Researcher: The target is pyridoxamine 5'-phosphate oxidase from Micrococcaceae. The site spans a helix, neighbouring strands and several loops, and the binder is a nanobody.

Target sequence: MMFEHDNPILELTDDQSWKLLKNTSHGRIVLTAAGETDIFPINYMVHDAVLLMRSAPGTKLAEITINENVVFETDGITSEEAWSVVVKGTARVLQSGEEIAEAESLGLKTWIPTMKDFYIEVKPERISGRHFILGDQPERF

Starting nanobody: QVQLQESGGGLVQAGGSLRLSCAVSGITVSTAVLYWYRQAPGKQRELVAIIIIADITKYADSAKGRFTISRDNTKNTVYLQMDNLKPEDTAVYYCNARFRRQYYWGQGTQVTVSS

A model of the two together, with the target as the first chain:
Amino acid sequence: MMFEHDNPILELTDDQSWKLLKNTSHGRIVLTAAGETDIFPINYMVHDAVLLMRSAPGTKLAEITINENVVFETDGITSEEAWSVVVKGTARVLQSGEEIAEAESLGLKTWIPTMKDFYIEVKPERISGRHFILGDQPERF
Amino acid sequence: QVQLQESGGGLVQAGGSLRLSCAVSGITVSTAVLYWYRQAPGKQRELVAIIIIADITKYADSAKGRFTISRDNTKNTVYLQMDNLKPEDTAVYYCNARFRRQYYWGQGTQVTVSS
Repeated sequence: MMFEHDNPILELTDDQSWKLLKNTSHGRIVLTAAGETDIFPINYMVHDAVLLMRSAPGTKLAEITINENVVFETDGITSEEAWSVVVKGTARVLQSGEEIAEAESLGLKTWIPTMKDFYIEVKPERISGRHFILGDQPERF
Repeated sequence: QVQLQESGGGLVQAGGSLRLSCAVSGITVSTAVLYWYRQAPGKQRELVAIIIIADITKYADSAKGRFTISRDNTKNTVYLQMDNLKPEDTAVYYCNARFRRQYYWGQGTQVTVSS
């Protein structure tokens, strides 16, 4: 009885969700434009309370221009625990030379870098996170 | 061989502070889920605090605002800082770790808070 109410599923506070965001460097961004929803894997970092992302040129730029409202999600799993964080916010493409130079100096990595990469800033408006202590799985028959 | 050894318990006046330590060997605290439990005489063992990935912490209502769980990965040690202690905090305190789906327990350390 006593241990069952120590529920392995935790709804995280905003501060706890930020700790997880700072603890990883990859996720996916969800863009919706003209009734179409696309999901893109993306590398990111937390910088000055925003998410900074590096992207190759392509449809992401057009979709953000059409609809700045985005969803970002990251998650992880180890042998003991699993977690996810969802960020809802507004995206913009960095355009000033000063902002671009700062972003480049931070060393944000990407899986497939290009010389024409763009930087995206996501300003969070809502953050939610969940954490799970992984239990033993029932055996399947 | 996994071992957890608590220390730092003792007798303290109400309003005082203690810091409990749990020296861990055989597993790495940085990748485990770490807990403090306590058991008062005649009562069931209860969860006091948990520390998980990214040093995220959660506390029982009775401990919130007074107790702080932390870990030092270089010393492979878990701590429970207990402030503003009350007589109802009197219990044996146990360190507990979950690693690779197995639970490991220390032997406990007595904390006694006098009024």

How should I read the results?

Modeller: Every structure is predicted, and every outcome is inferred from those structures rather than measured. Numbering runs sequentially along each chain and follows no antibody scheme. All replacements are in the binder, and each variant is made from the running best and compared with it.

Researcher: What does R98Y in CDR3 do?

Modeller: The modelled interaction gets stronger, and R98Y is carried forward. Like arginine, tyrosine rests against target I133 and hydrogen-bonds to the backbone of target L134, but it also reaches target E80. The ring probably fills this space better. Elsewhere, binder V33, R45 and I50 gain contacts with target E81, F141 and F3 respectively, while binder R101 loses its backbone hydrogen bond to target E80.

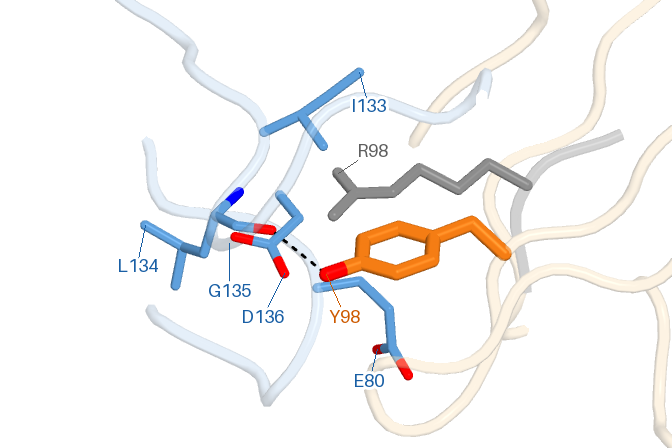
R98Y is shown with the old side chain gray, the new one orange, and target E80, I133, L134, G135 and D136 blue. Dashes in these pictures mark polar contacts in a single prediction; the text counts only contacts that most of the models share.

Researcher: What about I52L+I53Q+I56Y in CDR2?

Modeller: That variant ranks far lower. The isoleucines meet the target's strands at H131, E81 and W83 and its helix at Q16, K19 and L20. With the replacements, the binder cannot be placed reliably, so no new contacts explain the drop.

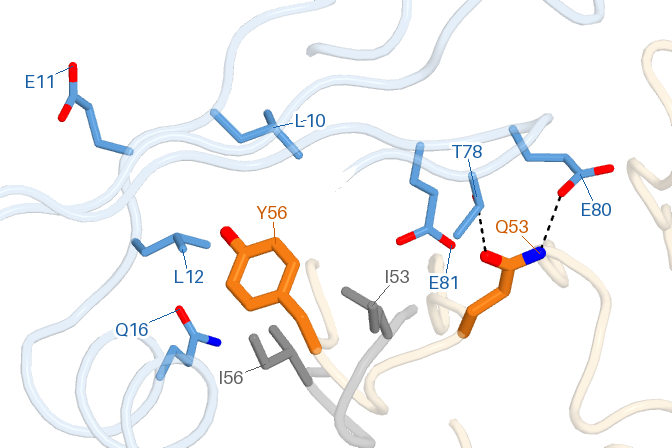
I53Q and I56Y are shown near target L10, L12, Q16, E80 and E81.

Researcher: How does A54V+K58Y+Y103N fare?

Modeller: It ranks higher and becomes the running best. In CDR2, valine keeps alanine's contacts with target K19 and N23 and adds L20. Y58 lies against target P8 and L10, where lysine met F3 and L10. In CDR3, N103 keeps target P138 but gives up Q137 and a hydrogen bond to the D136 backbone. Among other adjustments, binder Y35 gains a hydrogen bond to target N7. Better coverage of nonpolar surface may explain the gain, though no replacement is isolated.

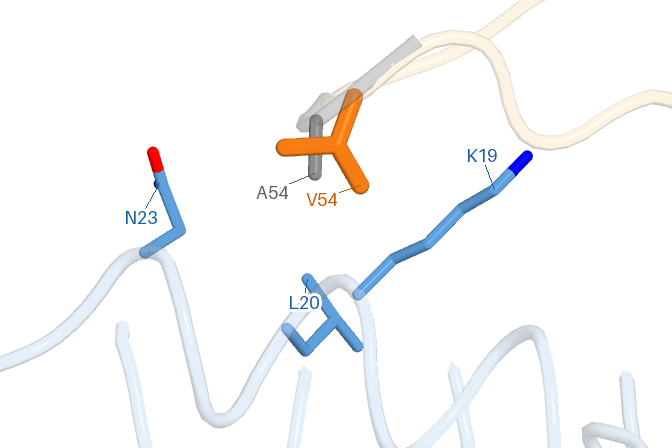
A54V is shown beside target K19, L20 and N23.

Researcher: And A32G+I52L+F99Y, one in each CDR?

Modeller: These strengthen the modelled interaction, and all are kept. Leucine retains isoleucine's contact with target H131 and adds I133. G32 grazes target E80 and E81, where alanine had no consistent partner, and Y99 only brushes E80, as phenylalanine did. Binder Y37 also picks up target F3, and binder N103 hydrogen-bonds to target H5. The credit cannot be divided, but I52L, part of an earlier losing set, is evidently acceptable in this one.

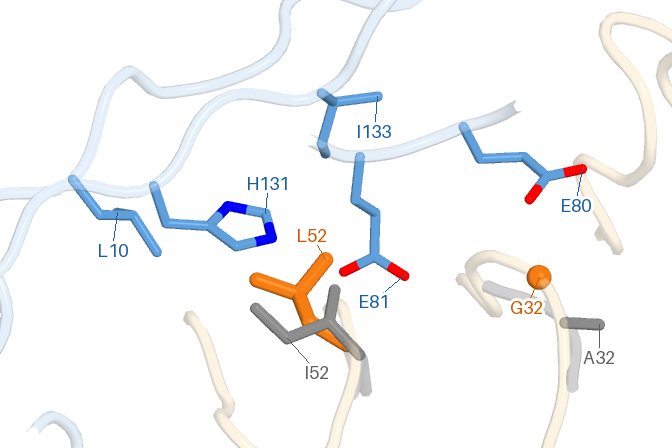
I52L and A32G are shown with target E80, E81, H131 and I133.

Researcher: What happens with I53P+V54I+D55E in CDR2?

Modeller: The modelled interaction gets much weaker. Proline still touches target E81 but loses isoleucine's backbone hydrogen bond to it, along with the contact to target W83. I54 keeps only L20 on the target helix, and position 55 stays marginal. Proline lacks a backbone NH and restricts loop shape, which makes it a plausible but unproven cause.

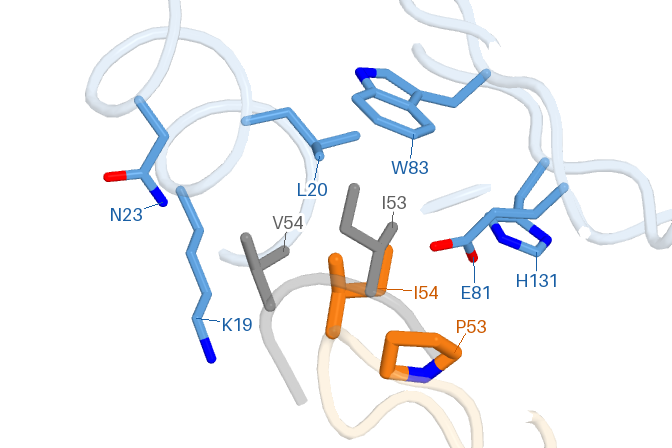
V54I and I53P are shown with target K19, L20, N23, E81 and W83.

Researcher: What comes of Y35M+L52Y+Y58E?

Modeller: It ranks far below the running best, and the binder docks differently. In CDR1, position 35 trades target H5 and the N7 hydrogen bond for P138. Y52 adds target E81, while E58 leaves target P8 and L10 for F3, H5 and I133. A carboxylate probably suits the nonpolar patch it leaves less well than a ring does.

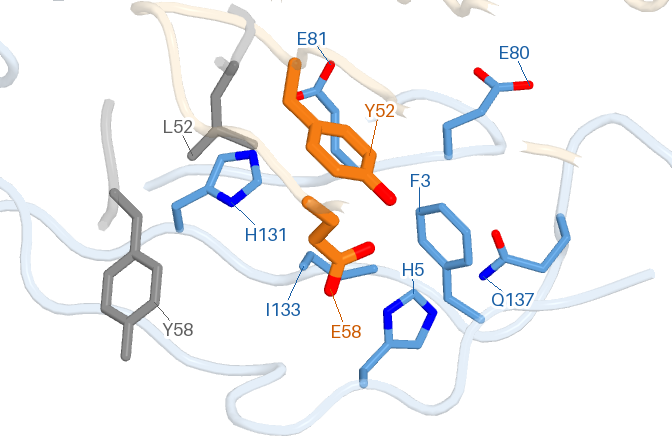
L52Y and Y58E are shown with target F3, H5, E81, H131 and I133.

Researcher: What does G32I do on its own?

Modeller: It ranks far lower. Glycine sits just within reach of target E80 and E81, whereas isoleucine leaves the binder without a dependable placement. Both alanine and glycine allow docking, so I infer that this CDR1 position has little room for a bulky, branched side chain.

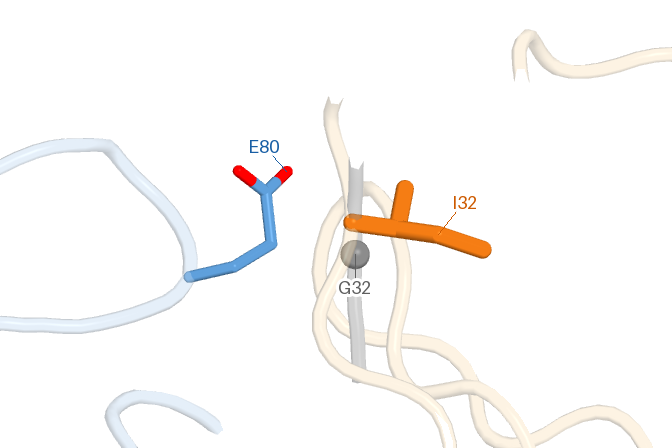
G32I is shown beside target E80.

Researcher: How about V33I+D55H+I56L?

Modeller: The modelled interaction weakens sharply. In CDR1, position 33 keeps target I133 but switches from E81 to E80. H55 loses aspartate's faint touch on target K19, while L56 adds K19 to isoleucine's partners, L12, Q16 and L20. Binder V54 loses target K19 and N23 and gains a backbone hydrogen bond to E81. CDR2 may sit less well on the helix, though the cause is not isolated.

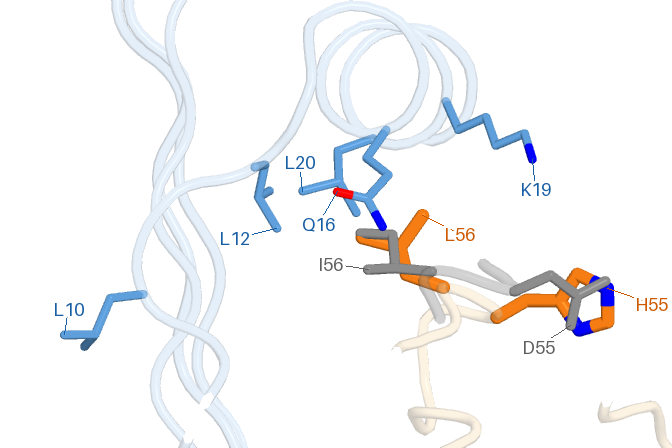
I56L and D55H are shown with target L12, Q16, K19 and L20.

Researcher: And Y35L alone?

Modeller: This variant ranks lower. Tyrosine leans on target H5 and hydrogen-bonds to N7, but leucine finds no lasting partner. The binder shifts, its V33 losing target I133 and its Y37 losing target F3 and a hydrogen bond to H5. Tyrosine's reach and hydroxyl appear to help hold the target's N-terminal loop.

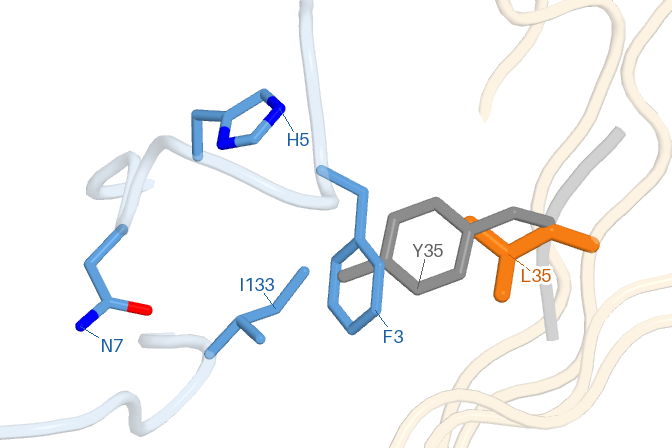
Y35L is shown with target F3, H5, N7 and I133.

Researcher: Where does V33F+V54H+R101H land?

Modeller: Far lower in the ranking, with no trustworthy docking. In the running best, the valines fit against the target's strands and helix. Binder R101, in CDR3, hydrogen-bonds to the target S79 backbone, lies along L134 and G135, and forms a salt bridge with D136. Rings might crowd the valine sites, and histidine lacks arginine's reach and dependable charge, but there are no new contacts to confirm either idea.

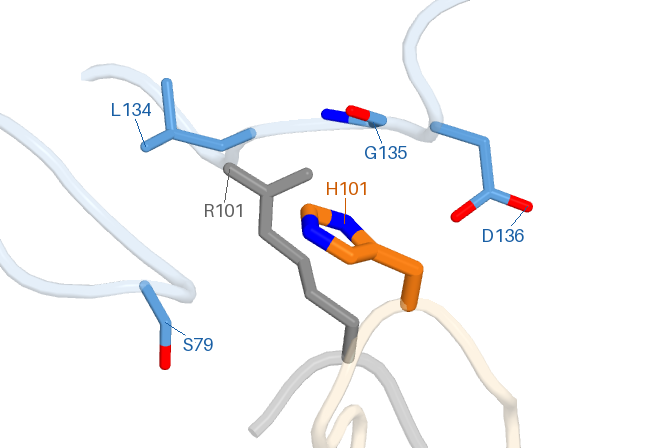
R101H is shown with target S79, L134, G135 and D136.

Researcher: What is the result of D55P+R100T+R101K?

Modeller: A much weaker modelled interaction. P55 loses the light contact with target K19, and T100 keeps the backbone hydrogen bond to target E80. K101 merely skims target S79, E80 and G135, without arginine's hydrogen bond or salt bridge. The binder shifts, and its V33 comes off target E81 and I133. Positive charge alone may be insufficient at 101, although the proline could also contribute.

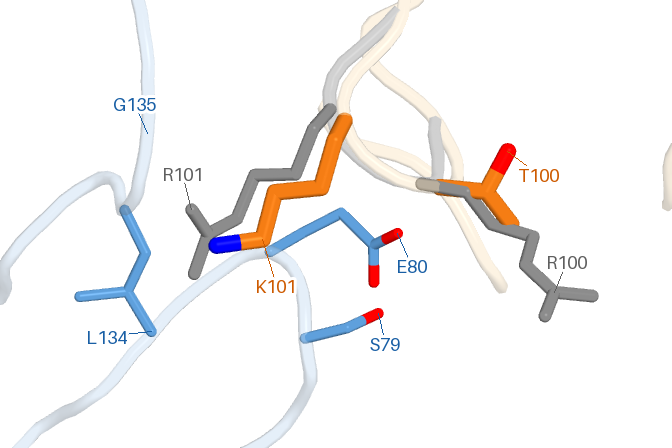
R101K and R100T are shown near target S79, E80, L134 and G135, with the old binder laid onto the new pose.

Researcher: How does L52Y+Y58D+R101N compare?

Modeller: It ranks much lower and adopts a different pose. Y52 again adds target E81, D58 moves from target P8 and L10 to F3 and H5, and N101 holds none of arginine's contacts. This echoes the earlier pairing of tyrosine at 52 with an acid at 58, suggesting that the pair disfavors the original docking.

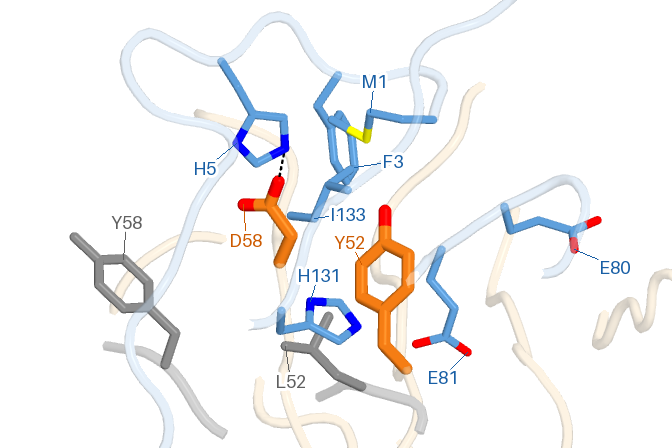
L52Y and Y58D are shown with target F3, H5, E81, H131 and I133.

Researcher: What about L52E+Y58K+Y99L?

Modeller: The ranking falls steeply, and the binder's position becomes too uncertain to read contacts. Glutamate puts a charge where leucine met target H131 and I133, which is plausibly costly. Lysine removes the ring from target P8 and L10, although earlier designs dock with K58, and Y99 had only a glancing contact with target E80 to lose.

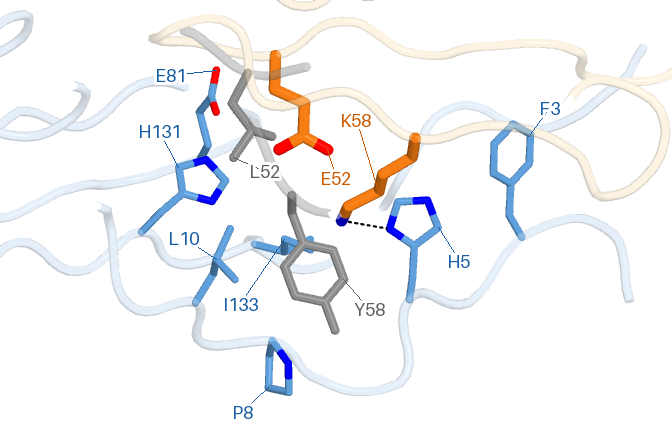
L52E and Y58K are shown with target P8, L10, H131 and I133.

Researcher: And Y58H+N96V+R100S?

Modeller: The modelled interaction gets weaker. Histidine keeps target L10 but loses P8. In CDR3, V96 loses asparagine's slight touch on target H5, while S100 preserves the backbone hydrogen bond to target E80. The pose shifts, taking binder Y35 off target H5 and N7 and binder V33 off target I133. A looser hold on the N-terminal loop may be responsible.

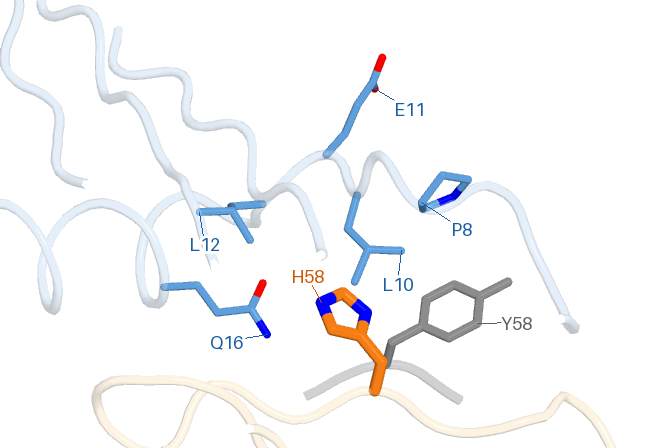
Y58H is shown with target P8, L10, E11, L12 and Q16.

Researcher: What does V33Y do by itself?

Modeller: It ranks far lower. Tyrosine gains hydrogen bonds to target T78 and E81 and touches E80, but gives up valine's contact with I133. As the binder shifts, its Y35 loses target H5 and N7, and its Y37 loses target F3. The larger side chain seems to gain local bonds at the expense of the wider fit.

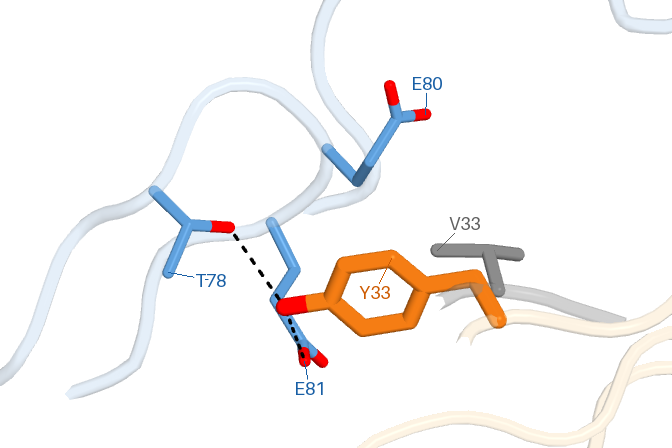
V33Y is shown near target T78, E80 and E81, with the old binder laid onto the new pose.

Researcher: How does I56F fare?

Modeller: It weakens the modelled interaction. Phenylalanine keeps target L12, Q16 and L20 and adds K19, but nearby binder V54 loses target L20 and N23. The ring probably nudges its neighbour away from the helix.

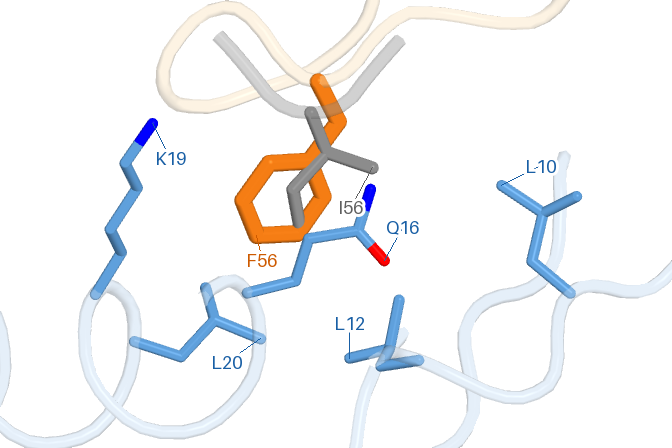
I56F is shown with target L12, Q16, K19 and L20.

Researcher: Which design is best overall?

Modeller: The one carrying A32G+I52L+A54V+K58Y+R98Y+F99Y+Y103N. It ranks far higher than the start, and its interface is predicted with confidence.

Final nanobody: QVQLQESGGGLVQAGGSLRLSCAVSGITVSTGVLYWYRQAPGKQRELVAIILIVDITYYADSAKGRFTISRDNTKNTVYLQMDNLKPEDTAVYYCNAYYRRQNYWGQGTQVTVSS

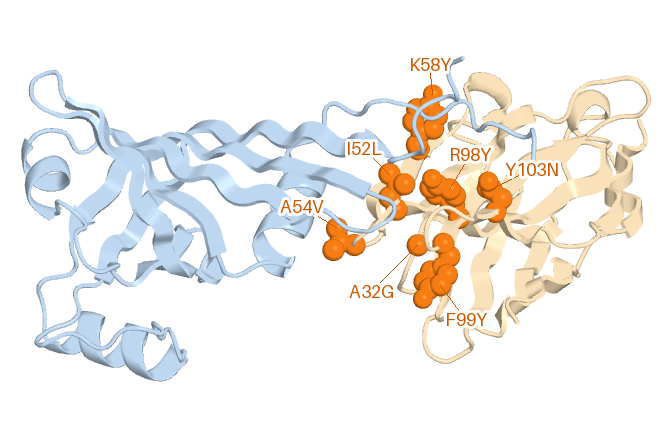
The whole final complex is shown with the target pale blue, the binder pale orange, and side chains that differ from the start as orange spheres.

Researcher: So what does this target want from a binder?

Modeller: The predictions favor a compact aliphatic centre. Binder V33, I50, L52 and I53 cover the target's strands around E81, W83, H131 and I133, while binder V54 and I56 fit the helix around target L20. Tyrosines surround this centre: binder Y35, Y37 and Y58 engage the target's N-terminal loop, helped by binder N103 and W105, and binder Y98 spans target E80, I133 and L134. Only R98Y has its benefit shown in isolation.

They also favor arginine at binder 101, reaching target S79 and D136, and backbone hydrogen bonds from binder 53 and 100 to target E81 and E80.

Single replacements argue against bulk at binder 32, aromatic rings at 33 and 56, and leucine at 35. Combined replacements suggest, less firmly, avoiding proline at 53, tyrosine or glutamate at 52, acids at 58, and the loss of arginine at 101. In these predictions, an added contact tends to help only when the surrounding interface stays seated.